The target was a flavin reductase family protein from Hyphomicrobiales, possibly a single domain of it. Its site spanned helices, strands and loops, mixing charged and polar side chains with aromatic and other nonpolar surfaces.

Target sequence: MSEEIKDQFRQAMRRLASTVTIVTTRNKGVIAGMTASAVTSLSMAPPSLLVCVNKTAGLHPSISSTDYFCVNILRHGQDEISNAFAGKLTADQRFAVGSWGHEKSVPYLRDAQAAIFCKRATVYEHGTHSIIVGEAVELMLGHPITPLVHVDGRYSAVAPSFQG

Starting 78-residue minibinder: SRDVRDAFYRALALAMARAEGIRDPDERRAVRNRLMSIALEFRDFDLSREELRREFRRVQDEFGLSPELQRRVDAILA

Predicted structure:
Amino acid sequence: MSEEIKDQFRQAMRRLASTVTIVTTRNKGVIAGMTASAVTSLSMAPPSLLVCVNKTAGLHPSISSTDYFCVNILRHGQDEISNAFAGKLTADQRFAVGSWGHEKSVPYLRDAQAAIFCKRATVYEHGTHSIIVGEAVELMLGHPITPLVHVDGRYSAVAPSFQG
Amino acid sequence: SRDVRDAFYRALALAMARAEGIRDPDERRAVRNRLMSIALEFRDFDLSREELRREFRRVQDEFGLSPELQRRVDAILA
């Protein structure tokens, strides 16, 4: 019974297209990162976002206790970076894929669609996940806007805009 | 659980190794991407062994990889 609802929910969520990100941080000198799509804007007072992180993810201990983290919005064509941070590679192996800089000691992807540096604020817990609130303190924006999308269990891209 | 997670990553490593043997680079990239999308969904939805077996079978059916690979994946995720 609850398995039927879980399956239907998963099918429903496959219809919700999302932009692929890499969430990165540094905790006690150790860099960490994870592919994440459960990211959304939250507030403008102050400018804030949230990230949902599975309690069993390797990133979870770091992001739950660190001062800063970065949300790196990926571009179309950066699927290999997404893959590197979604699997079981070591941190050194993950950060060897892509071109990474550091700001506030936190790694950021130099050619991302956007890099949003956040001060970690509140952490909430629900079920299997923590909700990590971040207040944006610095941003880097890439052009043109061509983000990497994930929908229906596949990577995708945005269609061309309407012509007015 | 930890047991499901460990089994999943063993199965994923096996499937990814098979994908690396694909000669056509476009097909290889497509297969790798579909397999890694299972990892994203596993993290998001805490998929069961049965659900994971189904997802690997969908990739096998889509790309025609190897019945032997699927048997090994099914055994790992039993």

All structures were predicted, and every reported effect rests on a computed assessment of the interface rather than a measurement. The binder's second helix made most of the starting contacts. Each candidate was built on the best design so far, called the reference, and compared with it. Edited residues below are the binder's, and their contact partners are the target's.

The first candidate changed Glu41 to Asn, Asp44 to Glu and Glu51 to Asp. Glu41 had formed a salt bridge with Arg14, Asp44 had grazed His129, and Glu51 had lain near the acidic Glu3 and Asp7. Judged against the reference, the edits conferred diminished predicted binding and were dropped. Glu44 hydrogen-bonded to target Ser37 and Asp51 paired with Arg10, but losing the Arg14 bridge may have outweighed both.

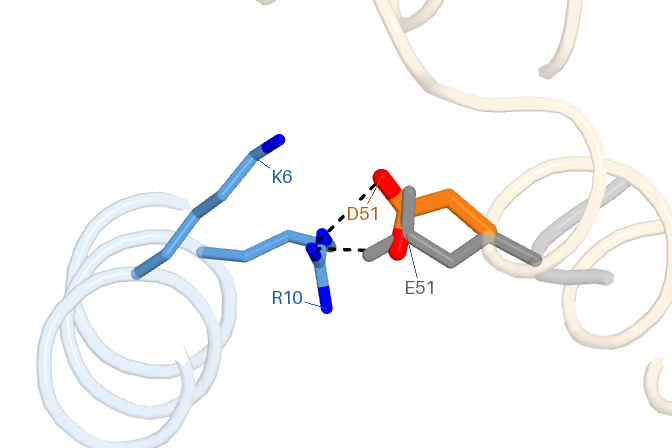
Glu51 to Asp beside target Lys6 and Arg10, with the old side chain gray, the new one orange and target residues blue. Dashes in these pictures mark polar contacts in a single prediction; the text goes by what most predictions agree on, which may be fewer bonds.

The next candidate changed Arg29 to Gln, Ala39 to Pro and Arg43 to Lys. Arg29 had bonded to Gly77 and Asp79, Ala39 had brushed Ala86, and Arg43 had reached Met34, Thr35, Asn54 and Ala86. In predicted binding, this was a large step backward, and it was discarded. No reliable complex emerged. Proline may have disrupted the second helix, though the other edits could have contributed.

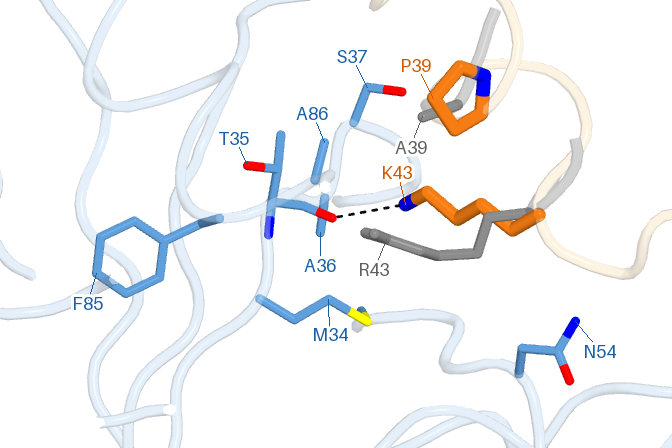
Arg43 to Lys and Ala39 to Pro near target Met34, Thr35, Asn54 and Ala86.

Met36 to Gly was paired with Arg43 to Gln. Met36 had rested against Asn83 and Ala86, and Arg43 had hydrogen-bonded to the Thr35 and Ala86 backbones. Predicted binding went up, and the pair entered the reference. Gly36 made little contact, Gln43 formed backbone hydrogen bonds with Asn54 and His129, and binder Ala39 settled against Ala86. Removing bulk may have let the helix seat better.

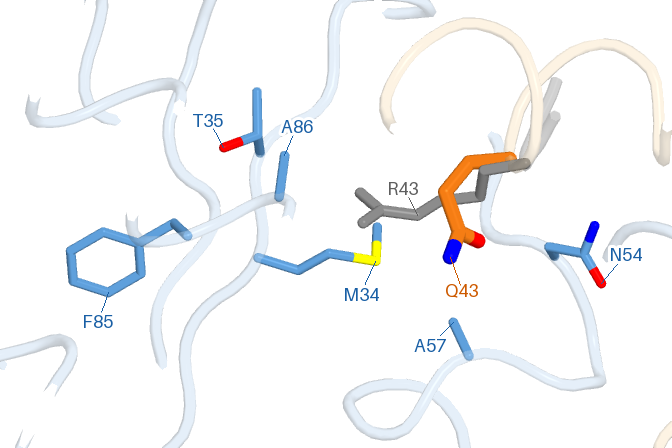
Arg43 to Gln among target Met34, Thr35, Asn54, Ala57 and Ala86.

Another candidate changed Asn33 to Asp and Val73 to Ile. Asn33 had hydrogen-bonded to Asp79 and Asn83 and leaned on Tyr155, whereas Val73 had no lasting partner. The complex was expected to form about as readily, so the reference stood. Asp33 kept the Asn83 bond and its packing, perhaps enough to tolerate the like charge of Asp79.

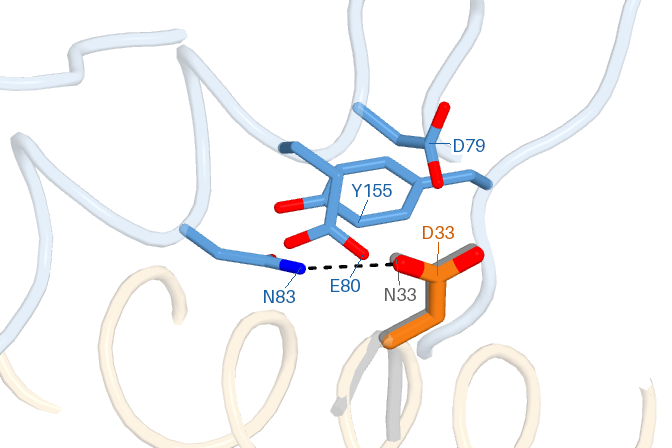
Asn33 to Asp beside target Asp79, Asn83 and Tyr155.

Arg5 to Val came with Asp44 to Gln. In the reference, Arg5 had lain against Thr56 and bonded to its backbone, and Asp44 had bonded to target Ser37. The modelled binder held the target more firmly, and both edits were kept. Val5 retained the Thr56 packing, Gln44 made a backbone hydrogen bond with His129, and binder Gln43 reached Ala57. Compact or neutral side chains may have suited these uncharged partners.

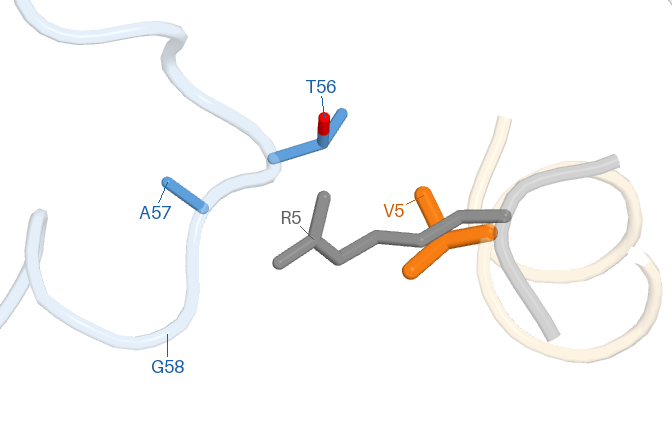
Arg5 to Val beside target Thr56, Ala57 and Gly58.

Ser37 to Asp and Glu51 to Asp followed. Ser37 had hydrogen-bonded to His150 and the Gly153 backbone, while Glu51 had skimmed Arg10. The edits conferred essentially no change in predicted binding and were not kept. Asp37 preserved the His150 bond and found the Tyr155 backbone, apparently an even trade. Asp51 lost contact.

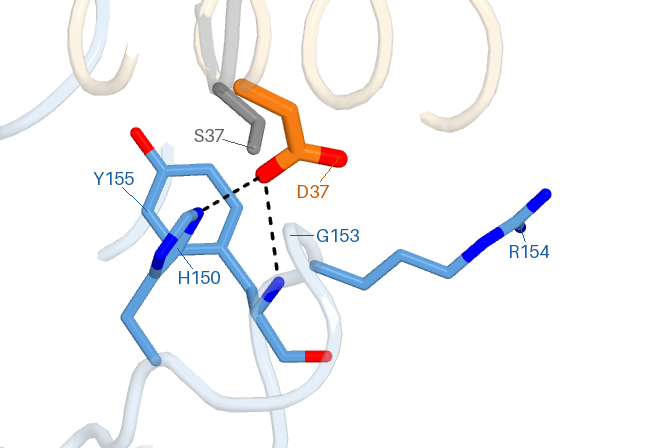
Ser37 to Asp among target His150, Gly153, Arg154 and Tyr155.

Arg2 to Ala was combined with Glu51 to Gln. Arg2 had no lasting partner, and Glu51 only a faint one in Arg10. In computed binding, this was neither a gain nor a loss, and the reference remained. Both positions stayed peripheral, which probably explained the result.

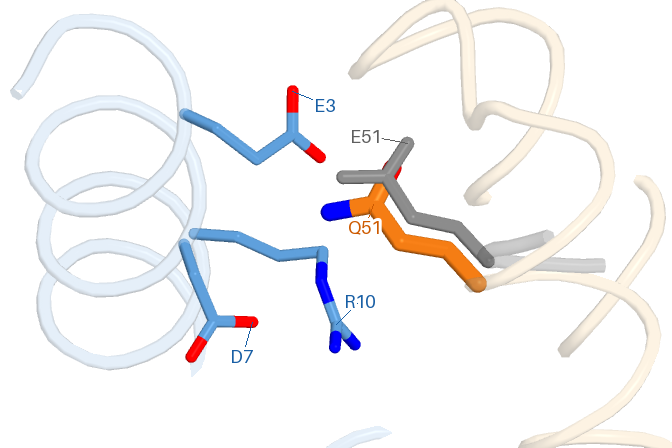
Glu51 to Gln near target Glu3, Asp7 and Arg10.

The next candidate changed Val5 to Ala and Phe45 to Leu. Val5 had contacted Thr56, and Phe45 had lain across Arg10 and Met13. Predicted binding was flat, and neither edit was retained. Both replacements kept those partners and Leu45 added target Phe9, suggesting that this patch did not require an aromatic ring.

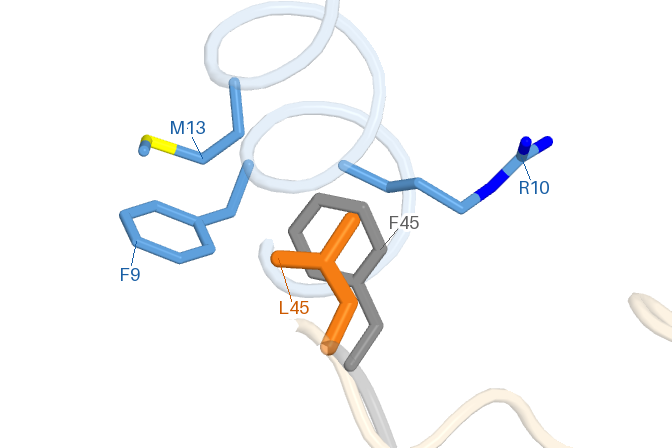
Phe45 to Leu beside target Phe9, Arg10 and Met13.

Met16 to Val, Leu40 to Ile and Glu50 to Ala were made together. Only Leu40 had steadily touched the target, at Thr35 and His150. The complex was predicted to form more readily, and all three joined the reference. Ile40 added Tyr155 to those contacts, so its branched shape may have fitted better. The other two remained off the interface, but indirect effects could not be excluded.

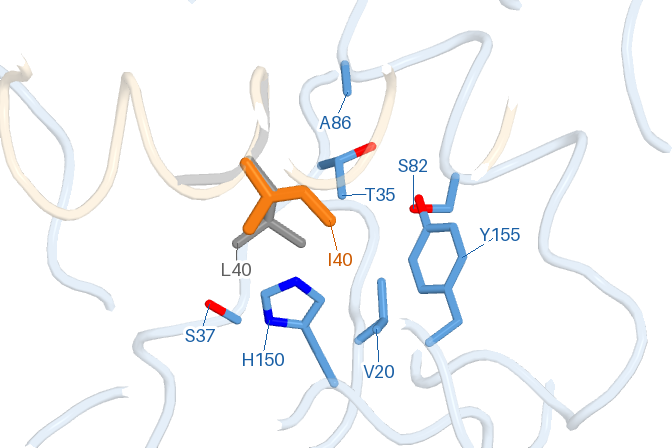
Leu40 to Ile among target Thr35, His150 and Tyr155.

Another candidate changed Glu41 to Ile, Asp46 to Ser and Glu62 to Ser. Glu41 had paired with Arg14 and Glu62 with Arg154, while Asp46 had bonded to Asn54 and rested on Thr128. The modelled binder held the target less firmly, and the edits were dropped. Ser46 kept the Asn54 bond but lost Thr128, and the salt bridges vanished. Stripping acids from beside the target's arginines was a likely cost.

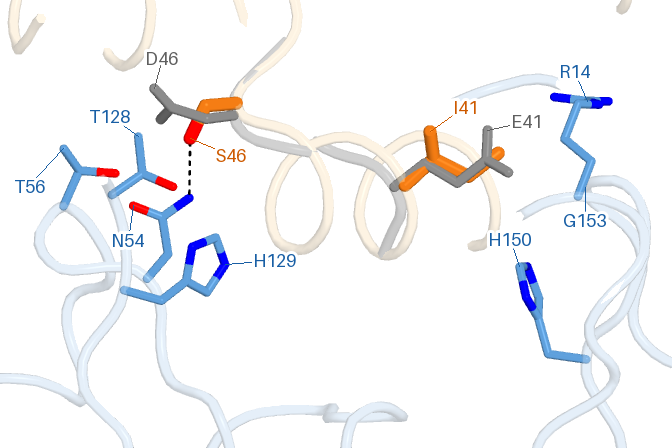
Glu41 to Ile and Asp46 to Ser near target Arg14, Asn54, Thr128 and His150.

Arg34 to His accompanied Asp46 to Asn. Arg34 had pressed against the like-charged Arg154, and Asp46 had engaged Asn54 and Thr128. Against the reference, the pair conferred no real change in predicted binding and was set aside. His34 hydrogen-bonded to Arg154. Asn46 preserved its contacts, suggesting that charge was dispensable there.

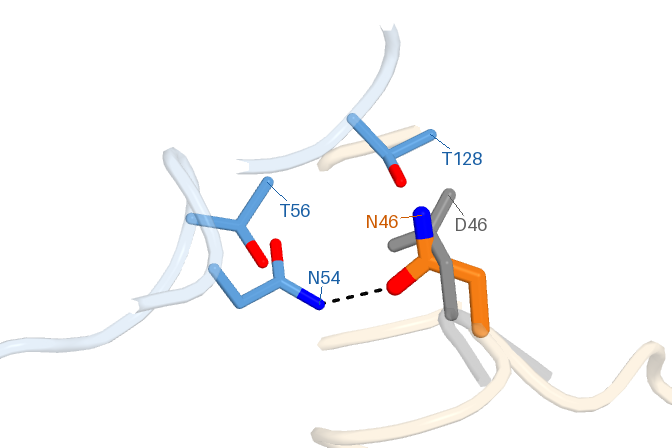
Asp46 to Asn beside target Asn54, Thr56 and Thr128.

Ser37 to Lys was paired with Arg54 to Tyr. Ser37 had bonded to His150 and Gly153, and Arg54 had sat near the like-charged Arg10. Predicted binding took a large step backward, and the reference stood. Lys37 still bonded to His150, but binder Arg34 and Glu41 lost their packing on Arg154 and His150, respectively. A long, positive side chain may have crowded this region, although Tyr54, which made no stable contact, could have shared the blame.

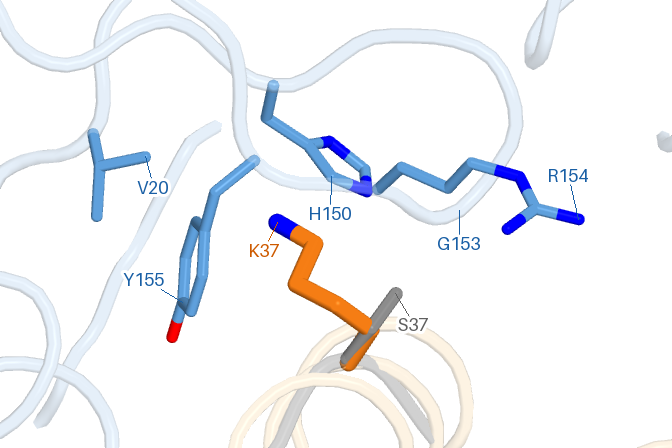
Ser37 to Lys among target His150, Gly153, Arg154 and Tyr155.

The next edits were Val5 to Thr, Gln43 to Asn and Leu47 to Glu. Val5 had touched Thr56, Gln43 had engaged Asn54, Ala57 and His129, and Leu47 had grazed Arg10. Computed binding was level, and none was adopted. Thr5 added a hydrogen bond to Thr56, while Asn43 lost Ala57 but kept the backbone bonds, possibly offsetting changes. Glu47 stayed marginal.

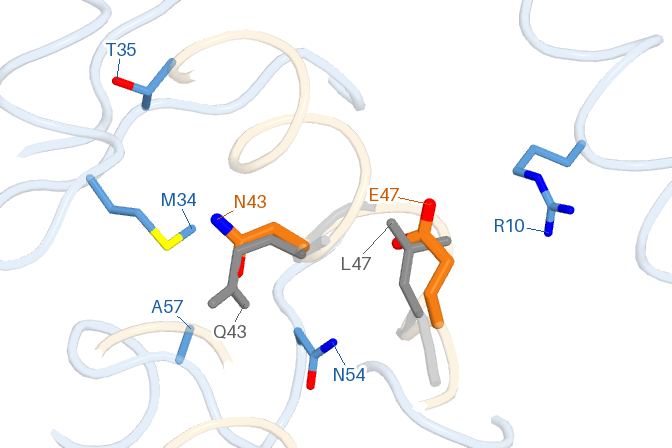
Gln43 to Asn and Leu47 to Glu near target Arg10, Asn54 and Ala57.

Gln43 to Tyr came with Glu55 to Arg. Gln43 had the same partners as before, and Glu55 had formed salt bridges with Arg10 and Arg14. The complex was expected to form about as readily, leaving the reference unchanged. Tyr43 kept the backbone bonds and lay against Asn54 and Ala57, while Arg55 faced like charges. Either the effects cancelled or the Glu55 bridges mattered little.

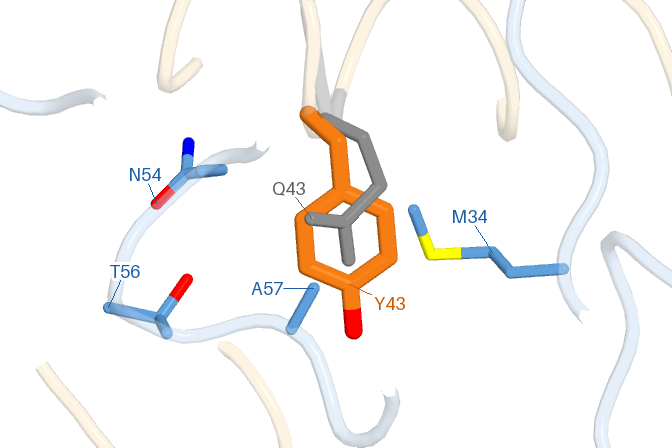
Gln43 to Tyr beside target Met34, Asn54, Thr56 and Ala57.

Another candidate changed Asn33 to His, Ala39 to Leu and Glu41 to Leu. Asn33 had engaged Asp79, Asn83 and Tyr155, Ala39 had met Ala86, and Glu41 had contacted Arg14 and His150. The binder was predicted to hold the target far less firmly, and the edits were discarded. Its placement was too uncertain to assign contacts. Added bulk at 33 or 39 and loss of the Arg14 bridge were all plausible causes.

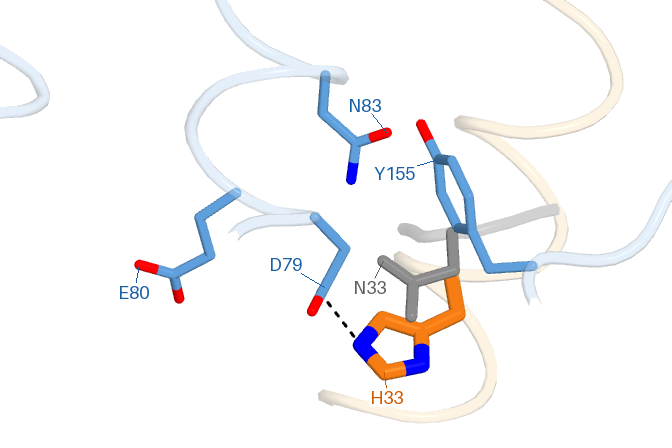
Asn33 to His beside target Asp79, Glu80, Asn83 and Tyr155.

Gln43 to Asp was combined with Arg54 to His. Gln43 had touched Asn54, Ala57 and His129, and Arg54 had neighbored Arg10. The pair conferred no appreciable change in predicted binding and was not kept. His54 made no lasting contact. Asp43 retained the backbone bonds, which probably explained why such different side chains served here.

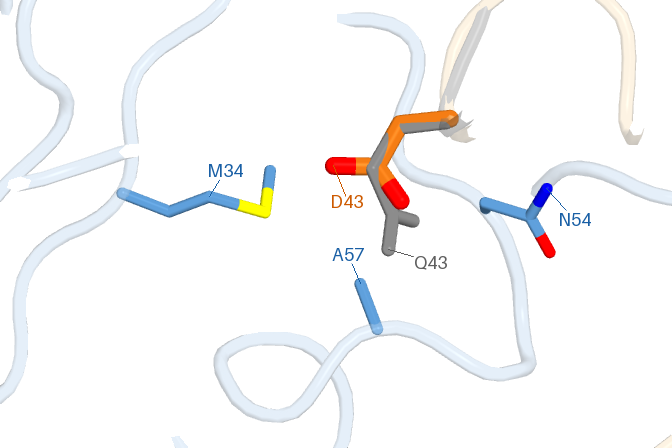
Gln43 to Asp beside target Met34, Asn54 and Ala57.

Gln44 to Leu accompanied Phe45 to Tyr. Gln44 had made a backbone bond with His129, and Phe45 had covered Arg10 and Met13. In predicted binding, this was neither a gain nor a loss, and the reference stood. Tyr45 kept the packing, whereas Leu44 lost the His129 bond, suggesting that it was not essential.

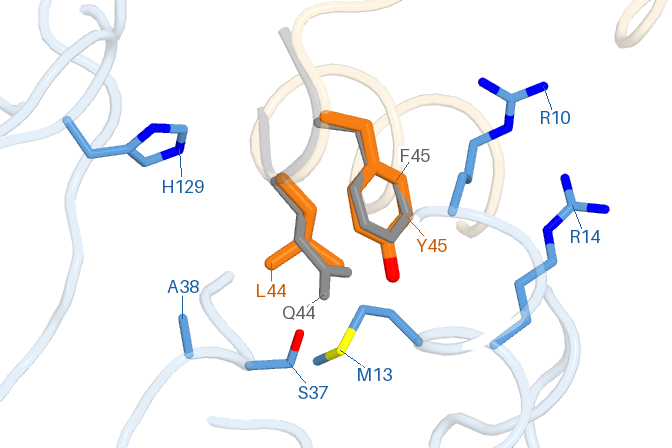
Phe45 to Tyr and Gln44 to Leu near target Arg10, Met13, Ser37 and His129.

The best design overall was the reference completed by the Ile40 candidate, carrying Val5, Val16, Gly36, Ile40, Gln43, Gln44 and Ala50. Its interface was modelled with confidence, and its predicted binding was far better than that of the starting design.

Final sequence: SRDVVDAFYRALALAVARAEGIRDPDERRAVRNRLGSIAIEFQQFDLSRAELRREFRRVQDEFGLSPELQRRVDAILA

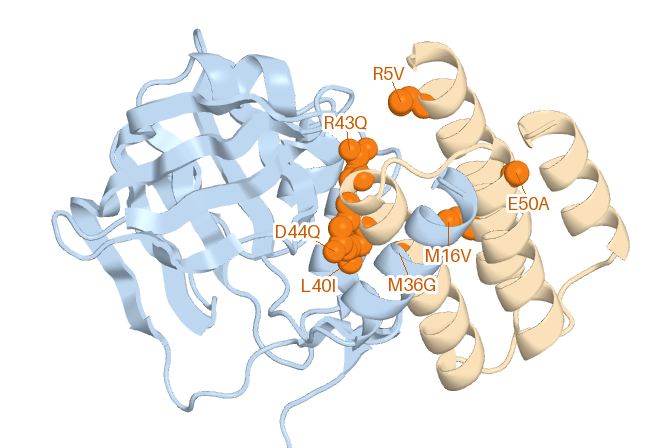
The final complex, with the target pale blue, the binder pale orange and side chains that differ from the start as orange spheres.

The predictions favored a binder whose second helix carried the interface, though grouped edits left individual contributions uncertain. They favored little bulk at binder positions 36 and 39, near target Ala86, and a branched hydrophobe at 40 against Thr35, His150 and Tyr155. Short hydrogen-bonding side chains suited position 33 by Asn83, 37 by His150 and 46 by Asn54. Position 45 accepted Phe, Leu or Tyr over Arg10 and Met13, and small uncharged residues suited position 5 by Thr56. Position 43 worked mainly through backbone bonds and accepted Gln, Asn, Asp or Tyr.

The predictions also favored keeping Glu41 opposite target Arg14, since every candidate that replaced it fared worse. Binder Arg29, Arg32 and Glu62 supplied salt bridges to target Asp79, Glu80 and Arg154, but were never tested alone. The edits to avoid, each seen only in combination, were proline or leucine at 39, lysine at 37 and histidine at 33.